# Side-chain replacements in a minibinder against a Streptomyces MbtH domain protein

The target was an MbtH domain protein from Streptomyces, possibly represented by a single domain: MSELVNRLSGADSRVVLGDAGLSATELHTRITRLRAVPLTFLDTQGGTTLDIAVDADRTVLDGADFTAGTGRLHIEGTLTLNRVPVRCTADVDLASRTGTGRIFEQRADHQEAV

The starting design was a 71-residue minibinder: EYTLKADDSITNVKFTETSPGVFTIKVLGINFNIDSDDFDDDGELYFTVMGKHYRLSMDKEKRILTLTLEN

Predicted complex (target, then binder):
Amino acid sequence: MSELVNRLSGADSRVVLGDAGLSATELHTRITRLRAVPLTFLDTQGGTTLDIAVDADRTVLDGADFTAGTGRLHIEGTLTLNRVPVRCTADVDLASRTGTGRIFEQRADHQEAV
Amino acid sequence: EYTLKADDSITNVKFTETSPGVFTIKVLGINFNIDSDDFDDDGELYFTVMGKHYRLSMDKEKRILTLTLEN
């Protein structure tokens, strides 16, 4: 098991959505058209950036105004990190680009009744 | 102090060591923050950019990071 995956999946982390210099319109395009958006987890040394493959069915943008650059959004998506398929969730304030996020291993065993 | 070597197929890559063991690598227009603790015991880190699979290898003796695009 990757230690990085364990670290990022152990608890909610502070995150920053996107890259420096991206406008709210550019973020909207990445989320809705490219279906890929970077998210940086800040609780590691120097931060750890992941590129999230956006899950349109689970991502909620209704609380955000991408023209005004305000509101809150919920991003959900997937990626492969150290060859482990993971799901990422984040709730982000669009004006500050900051929020909280977490990853989860996307393995069948977390779907089992225990 | 670290340098980056990248596959010929990976163009427009930029690399900065912002402090000892803390790196920023720009791939496909995206800045990735990575630190030495992100690498596994074999010095490998595997991640995705725009759906493509990349491998970053760290050689602490030669102080070289190697970026490879995997299939």
């Amino acid at each position: 098991m990757s230690e990085l995956v364990n670290r990022l999946s152990g608890a909610d982390s502070r995150v920053v959505l996107g890259d420096a210099g991206l406008s709210a319109t550019e973020l909207h395009t990445r989320i809705t058209r490219l279906r890929a958006v970077p998210l940086t987890f800040l609780d590691t040394q120097g931060g750890t950036t992941l590129d999230i493959a956006v899950d349109a069915d689970r991502t909620v943008l209704d609380g955000a105004d991408f023209t005004a650059g305000t509101g809150r959004l919920h991003i959900e998506g997937t990626l492969t990190l150290n060859r482990v398929p993971v799901r990422c969730t984040a709730d982000v304030d669009l004006a500050s680009r900051t929020g909280t996020g977490r990853i989860f291993e996307q393995r069948a065993d977390h779907q089992e009744a225990v | 102090e670290y340098t980056l070597k990248a596959d010929d197929s990976i163009t427009n890559v930029k690399f900065t060591e912002t402090s000892p063991g803390v790196f920023t690598i720009k791939v496909l227009g995206i800045n990735f923050n990575i630190d030495s603790d992100d690498f596994d015991d074999d010095g490998e880190l595997y991640f995705t950019v725009m759906g493509k699979h990349y491998r970053l290898s760290m050689d602490k003796e030669k102080r070289i990071l190697t970026l490879t695009l995997e299939n």

The site centred on the target strands carrying Thr49, Asp51 and Thr80. The binder's fourth strand paired with the backbone of target Thr49 and reached from target Asp19 to Gln45. Its fifth strand lay against target Thr80, Asn82 and Arg83, while the intervening acidic loop faced the target helix bearing Leu4 and Arg7.

All structures were computed, and every binding outcome was predicted from a modelled interface rather than measured. Each round began from the parent sequence, the best design so far, and only improvements were carried forward.

## 1. Phe32Met and Tyr46Glu

Binder Phe32 rested on target Thr49 and Asp51, and binder Tyr46 on target Asn82 and Arg83. Of the parent sequence and the Phe32Met/Tyr46Glu variant, the better predicted binder was the parent.

Glu46 formed a salt bridge with target Arg83, but binder Glu70 lost its own, and contacts with target Asp51 and Thr80 were lost. The new ion pair may merely have displaced the old, although neither replacement was tested alone.

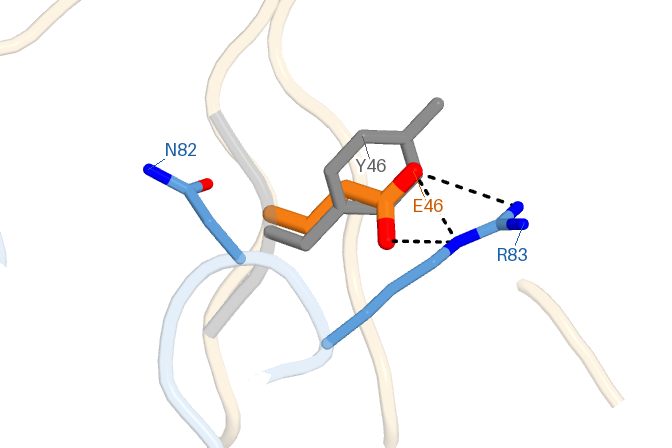
Tyr46Glu is shown beside target Asn82 and Arg83, with the old side chain gray, the new one orange and target residues blue. The close-ups each come from a single predicted structure, whose polar contacts are dashed; the text goes by what most predictions agree on, which may be fewer bonds.

## 2. Asp35Tyr and Asp40Glu

Binder Asp35 hydrogen-bonded to the backbone of target Gln45, whereas binder Asp40 had no steady partner. Together, Asp35Tyr and Asp40Glu gave a probable gain in predicted affinity, and both entered the parent sequence.

Tyr35 lay against target Thr44 and Gln45, hydrogen-bonding to the latter. Glu40 formed hydrogen bonds with target Ser2, Asn82 and the backbone of Glu3 and Leu4. The broader ring and the longer acid could each have contributed.

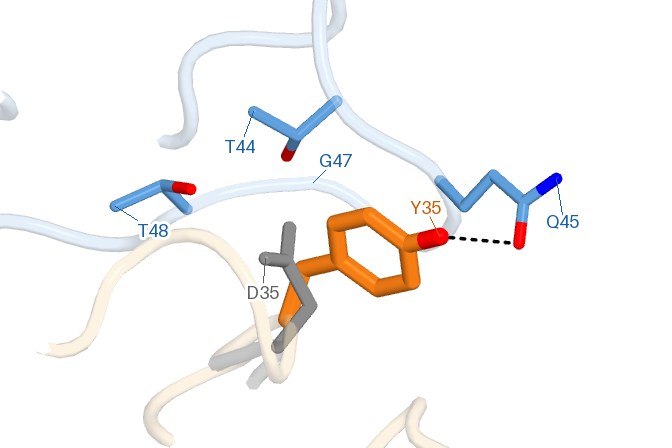
Asp35Tyr is shown with target Thr44, Gln45, Gly47 and Thr48.

## 3. Asp37Glu

This round examined Asp37Glu, at a binder loop position whose backbone hydrogen-bonded to target Arg7. Predicted binding was essentially unaffected, and the parent sequence was retained.

Glu37 made the same bond, which presumably depended little on side-chain length because it came from the main chain.

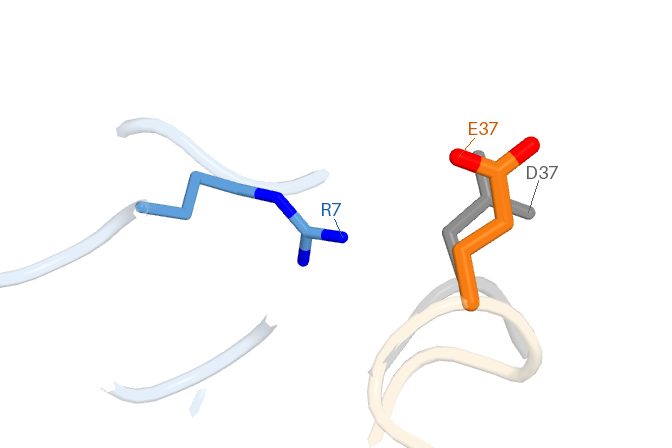
Asp37Glu is shown beside target Arg7.

## 4. Phe32Arg and Glu40Pro

Phe32Arg altered the binder's contact with target Thr49 and Asp51, and Glu40Pro its link to the target's amino terminus and Asn82. Of the two sequences, the parent was predicted to bind far better.

The variant could not be placed reliably on the target. Proline lacks glutamate's carboxylate and restricts the backbone, which may explain the loss, but the arginine could also have been responsible.

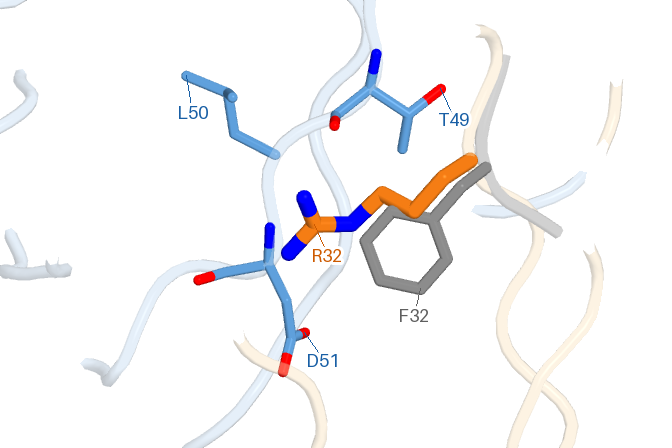
Phe32Arg is superimposed on the parent's pose, with target Thr49, Leu50 and Asp51.

## 5. Asp41Lys

Asp41Lys reversed the charge of a binder loop residue that had no consistent target contact. The prediction was a large loss of affinity, and the replacement was discarded.

No dependable binding arrangement emerged, and the contacts did not explain why. An effect on the acidic loop's shape or overall charge was one possibility.

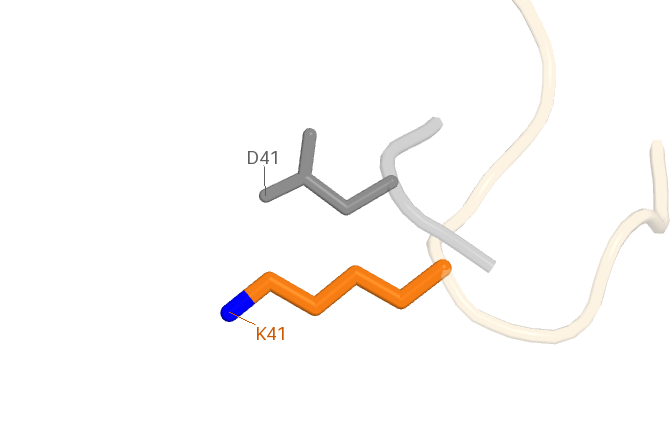
Asp41Lys is shown with no target residue near enough to be drawn.

## 6. Phe32Leu and Val49Phe

Here Phe32Leu was combined with Val49Phe. Binder Phe32 touched target Thr49 and Asp51, while binder Val49, on the fifth strand, only grazed that aspartate. Modelled binding was enhanced, and both replacements were kept.

Leu32 stayed against target Thr49, and Phe49 took over the packing against target Asp51. Binder Ile30 gained contacts with target Leu22 and Arg30, and binder Thr48 paired with the backbone of target Thr80. Moving the aromatic bulk between strands may have seated both more closely, though the individual effects were not separated.

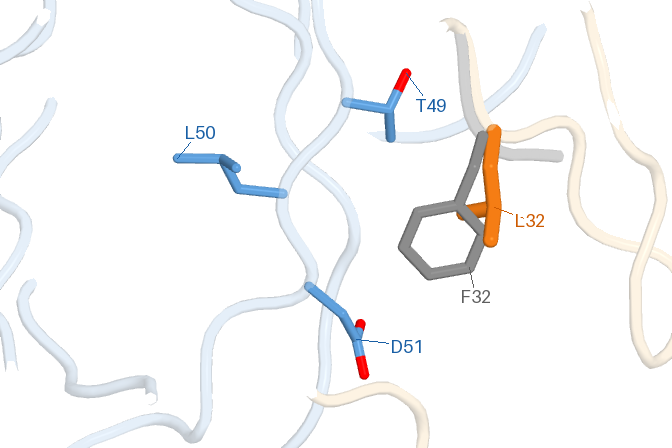
Phe32Leu is shown with target Thr49, Leu50 and Asp51.

## 7. Glu40Asn and Glu70Tyr

Binder Glu40 hydrogen-bonded to target Ser2, Glu3 and Asn82, and binder Glu70 formed a salt bridge with target Arg83. Between the Glu40Asn/Glu70Tyr variant and the parent sequence, the prediction strongly favored the parent.

The variant's position on the target was uncertain. Both replacements removed an engaged carboxylate, and either might have caused the decline.

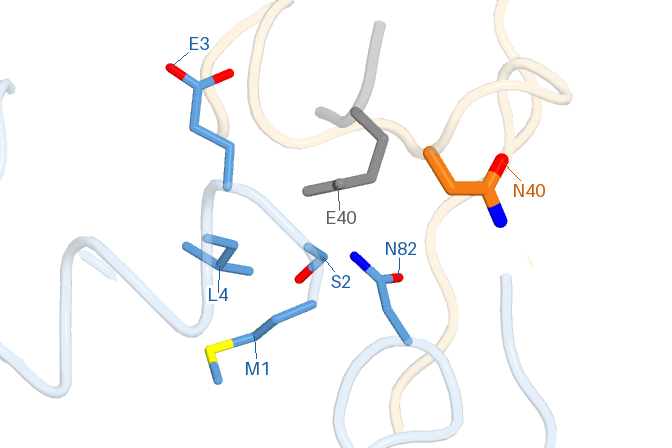
Glu40Asn is shown with target Met1 to Leu4 and Asn82.

## 8. Ser19Ala

Binder Ser19, on the second strand, made only glancing contact with target Gln45. Ser19Ala gave a likely gain in computed affinity and joined the parent sequence.

Ala19 was equally peripheral, and binder Tyr35 lost its hydrogen bond to target Gln45. These contacts did not account for the improvement.

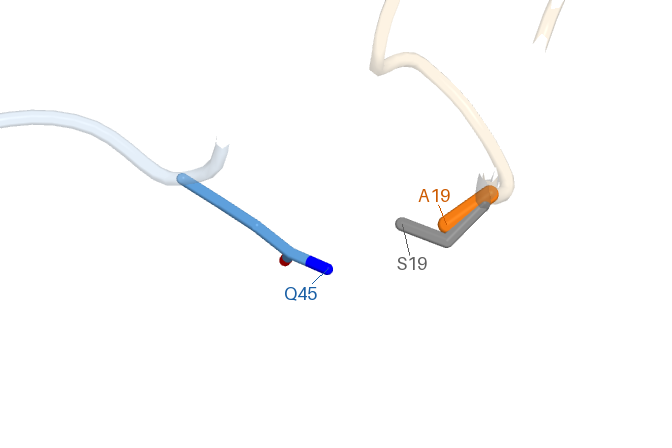
Ser19Ala is shown beside target Gln45.

## 9. Glu40Asp

This round examined Glu40Asp, which shortened the binder side chain linking target Ser2, Glu3 and Asn82. Predicted binding was greatly diminished, so glutamate stayed.

No reliable complex was obtained. Since the charge was unchanged, reach was probably decisive, consistent with the starting design's Asp40 having lacked a steady partner.

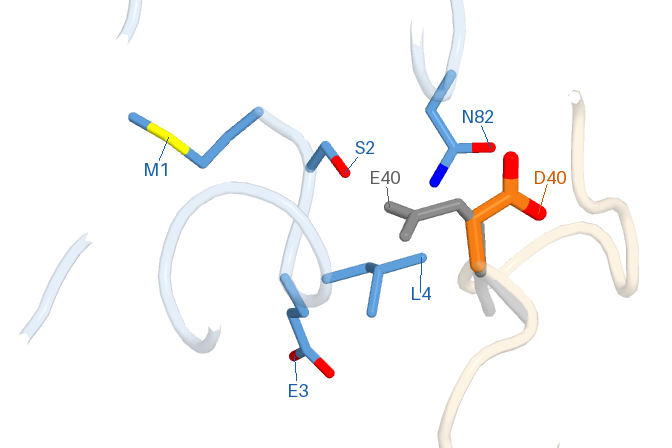
Glu40Asp is superimposed on the parent's pose, with target Met1 to Leu4 and Asn82.

## 10. Glu70Lys

Glu70Lys put a positive charge at the binder loop position that paired with target Arg83. Of the two, the parent sequence remained by far the better predicted binder.

Lys70 found no stable partner. Binder Tyr35 gained backbone contacts at target Gln45 and Gly46, but binder Val22, Asn33 and Glu40 each lost some contact. Removing the salt bridge probably unsettled the wider interface.

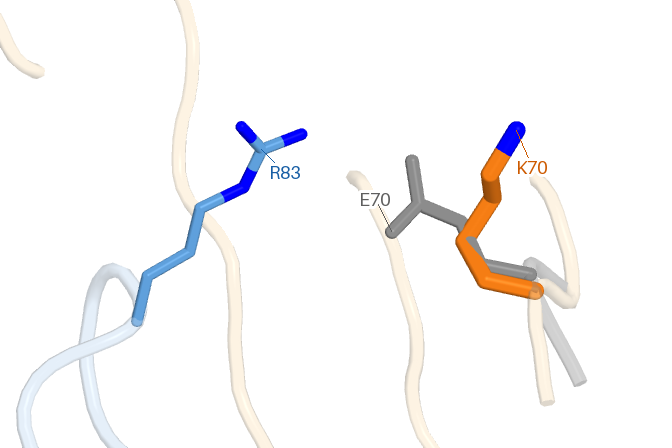
Glu70Lys is shown beside target Arg83.

## 11. Phe47Tyr and His53Ser

Binder Phe47, on the fifth strand, brushed target Thr80 and Leu81, and binder His53, on the sixth, just reached the same threonine. Phe47Tyr with His53Ser brought a large expected loss of affinity, and neither was kept.

Tyr47 remained marginal, Ser53 had no steady contact, and the side chain of binder Asn31 disengaged from target Asp19. The small local changes hardly explained the result, which might have reflected disturbed packing within the binder.

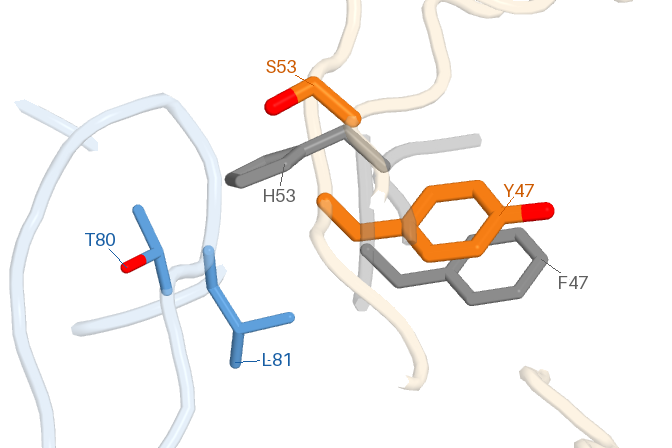
Phe47Tyr and His53Ser are shown with target Thr80 and Leu81.

## 12. Asn33Thr and Phe47Asn

Asn33Thr was examined alongside Phe47Asn. Binder Asn33 hydrogen-bonded to the backbones of target Gly46 and Thr49, while binder Phe47 lightly touched target Thr80 and Leu81. Modelled binding fell sharply, and the parent sequence stood.

Thr33 preserved the strand pairing but lost the bond to target Gly46. Asn47 reached the backbone of target Thr49, yet packing against target Thr44, Gln45 and Thr80 was reduced. The missing bond, the removal of a ring that may support the fold, or both could have been responsible.

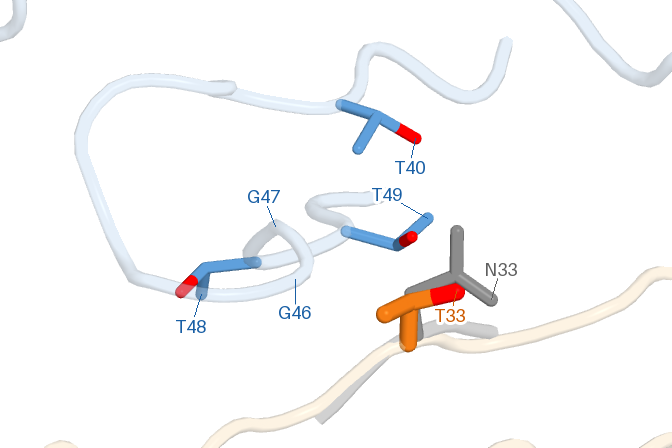
Asn33Thr is shown with target Thr40 and Gly46 to Thr49.

## 13. Ala19Ser and Glu40Asp

Ala19Ser and Glu40Asp restored the binder's starting residues, the first bordering target Gln45 and the second where glutamate engaged target Ser2, Glu3 and Asn82. The parent sequence was predicted to be much the stronger binder and was retained.

The variant had no well-defined placement. Glu40Asp alone had behaved similarly in round 9, so the shorter acid was probably sufficient explanation.

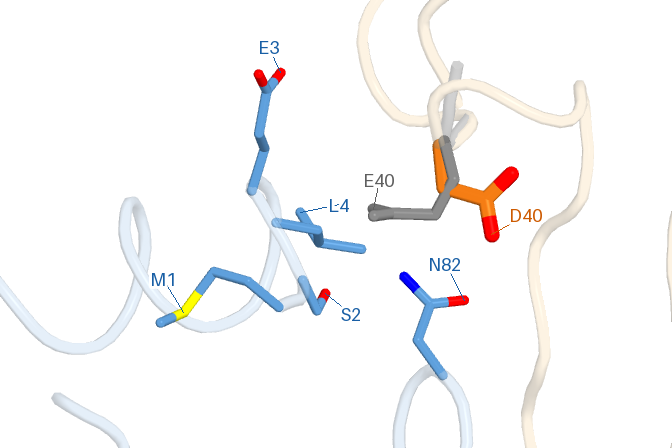
Glu40Asp is overlaid on the parent's pose, beside target Met1 to Leu4 and Asn82.

## 14. Ile30Pro and Tyr46Gln

Binder Ile30 nestled against target Leu22, Arg30 and Pro38, and binder Tyr46 lay along target Asn82 and Arg83. For Ile30Pro with Tyr46Gln, the prediction was a steep fall in affinity, and both were rejected.

The complex could not be modelled with confidence. Proline lacks an amide hydrogen and often distorts strands, while glutamine offers less packing surface than tyrosine, so either might have contributed.

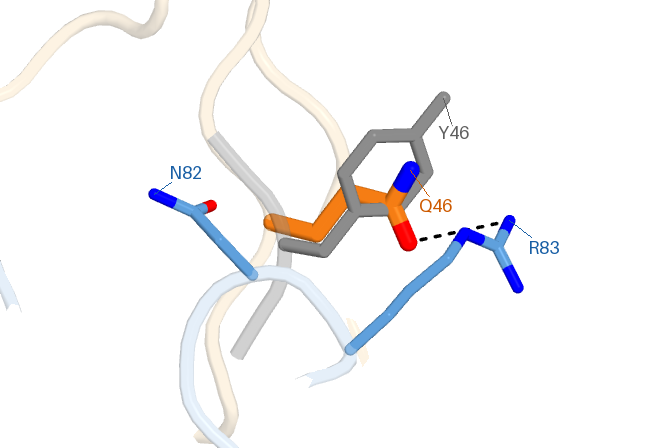
Tyr46Gln is shown with target Asn82 and Arg83.

## 15. Asn31Asp and Asp41Thr

This round paired Asn31Asp with Asp41Thr. Binder Asn31 hydrogen-bonded to target Asp19, and binder Asp41 now sat near the like-charged target Glu3. Predicted binding was diminished, leaving the parent sequence unchanged.

Thr41 removed the like-charge pairing but scarcely contacted target Glu3. Asp31 lost the hydrogen bonding and faced target Asp19 with another negative charge, a penalty that plausibly outweighed any relief.

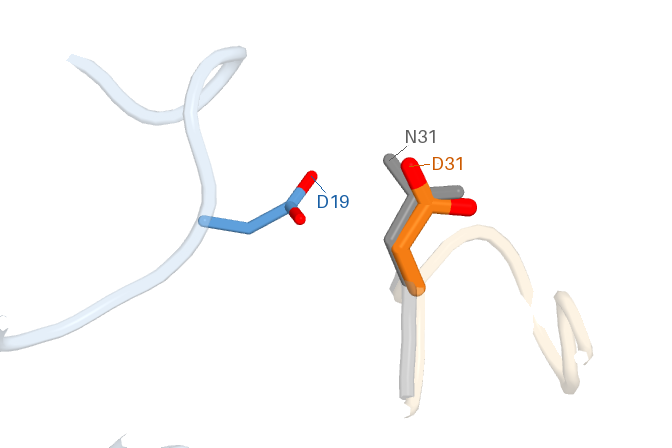
Asn31Asp is shown beside target Asp19.

## 16. Leu32Tyr

Leu32Tyr returned an aromatic ring to the binder position resting on target Thr49. Of the two, the parent sequence had the better computed binding and was kept.

Tyr32 touched the same threonine and gained nothing further. The contacts left the loss unexplained, although a larger ring may have fitted poorly once binder Phe49 was present.

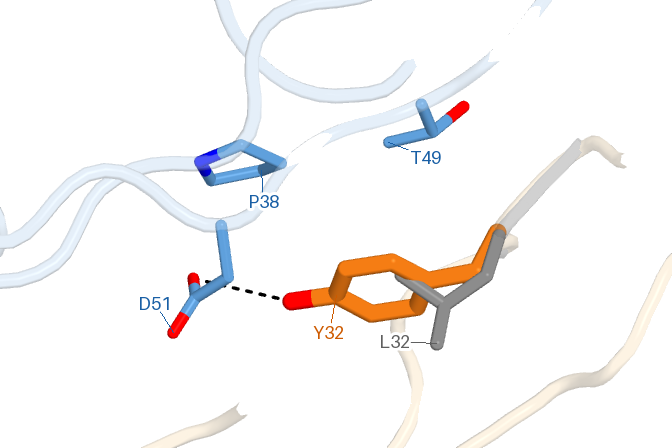
Leu32Tyr is shown with target Pro38, Thr49 and Asp51.

## The resulting design and the target's preferences

The best design overall came from round 8: EYTLKADDSITNVKFTETAPGVFTIKVLGINLNIYSDDFEDDGELYFTFMGKHYRLSMDKEKRILTLTLEN

It carried Ser19Ala, Phe32Leu, Asp35Tyr, Asp40Glu and Val49Phe. Its interface was modelled confidently, and its predicted binding was far better than that of the starting design.

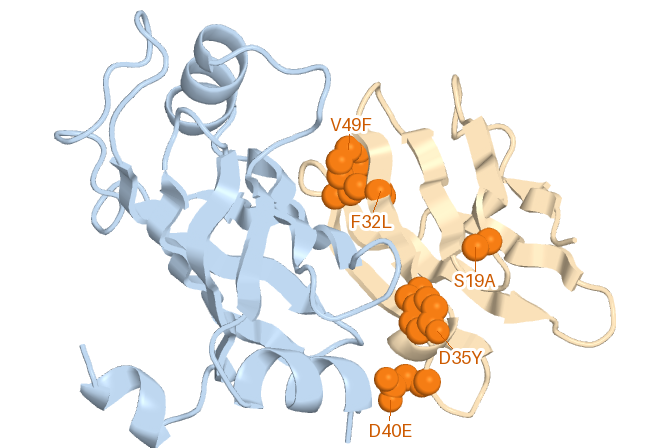
The final complex is shown with the target pale blue, the binder pale orange and side chains that differ from the start as orange spheres.

The predictions favored a binder that paired backbones with the target, through binder Asn33 to target Thr49, binder Tyr46 to target Asn82, and binder Thr48 to target Thr80. Acidic loop residues flanked this framework. The clearest preferences were for binder Glu40, long enough to reach target Ser2 and Asn82, and binder Glu70, opposite target Arg83. Binder Asp38 paired with target Arg7 but was never varied.

On the binder's strands, the favored combination had aliphatic residues at 30 and 32, neutral amides at 31 and 33, and aromatic rings at 35, 46, 47 and 49, although most of this evidence came from paired replacements. Alanine was preferred to serine at 19 for no evident reason, and 37 accepted either acid. The predictions argued against shortening binder residue 40, placing lysine at 41 or 70, or enlarging Leu32 to tyrosine, and, less certainly, against proline at 30 or 40 and an acid facing target Asp19.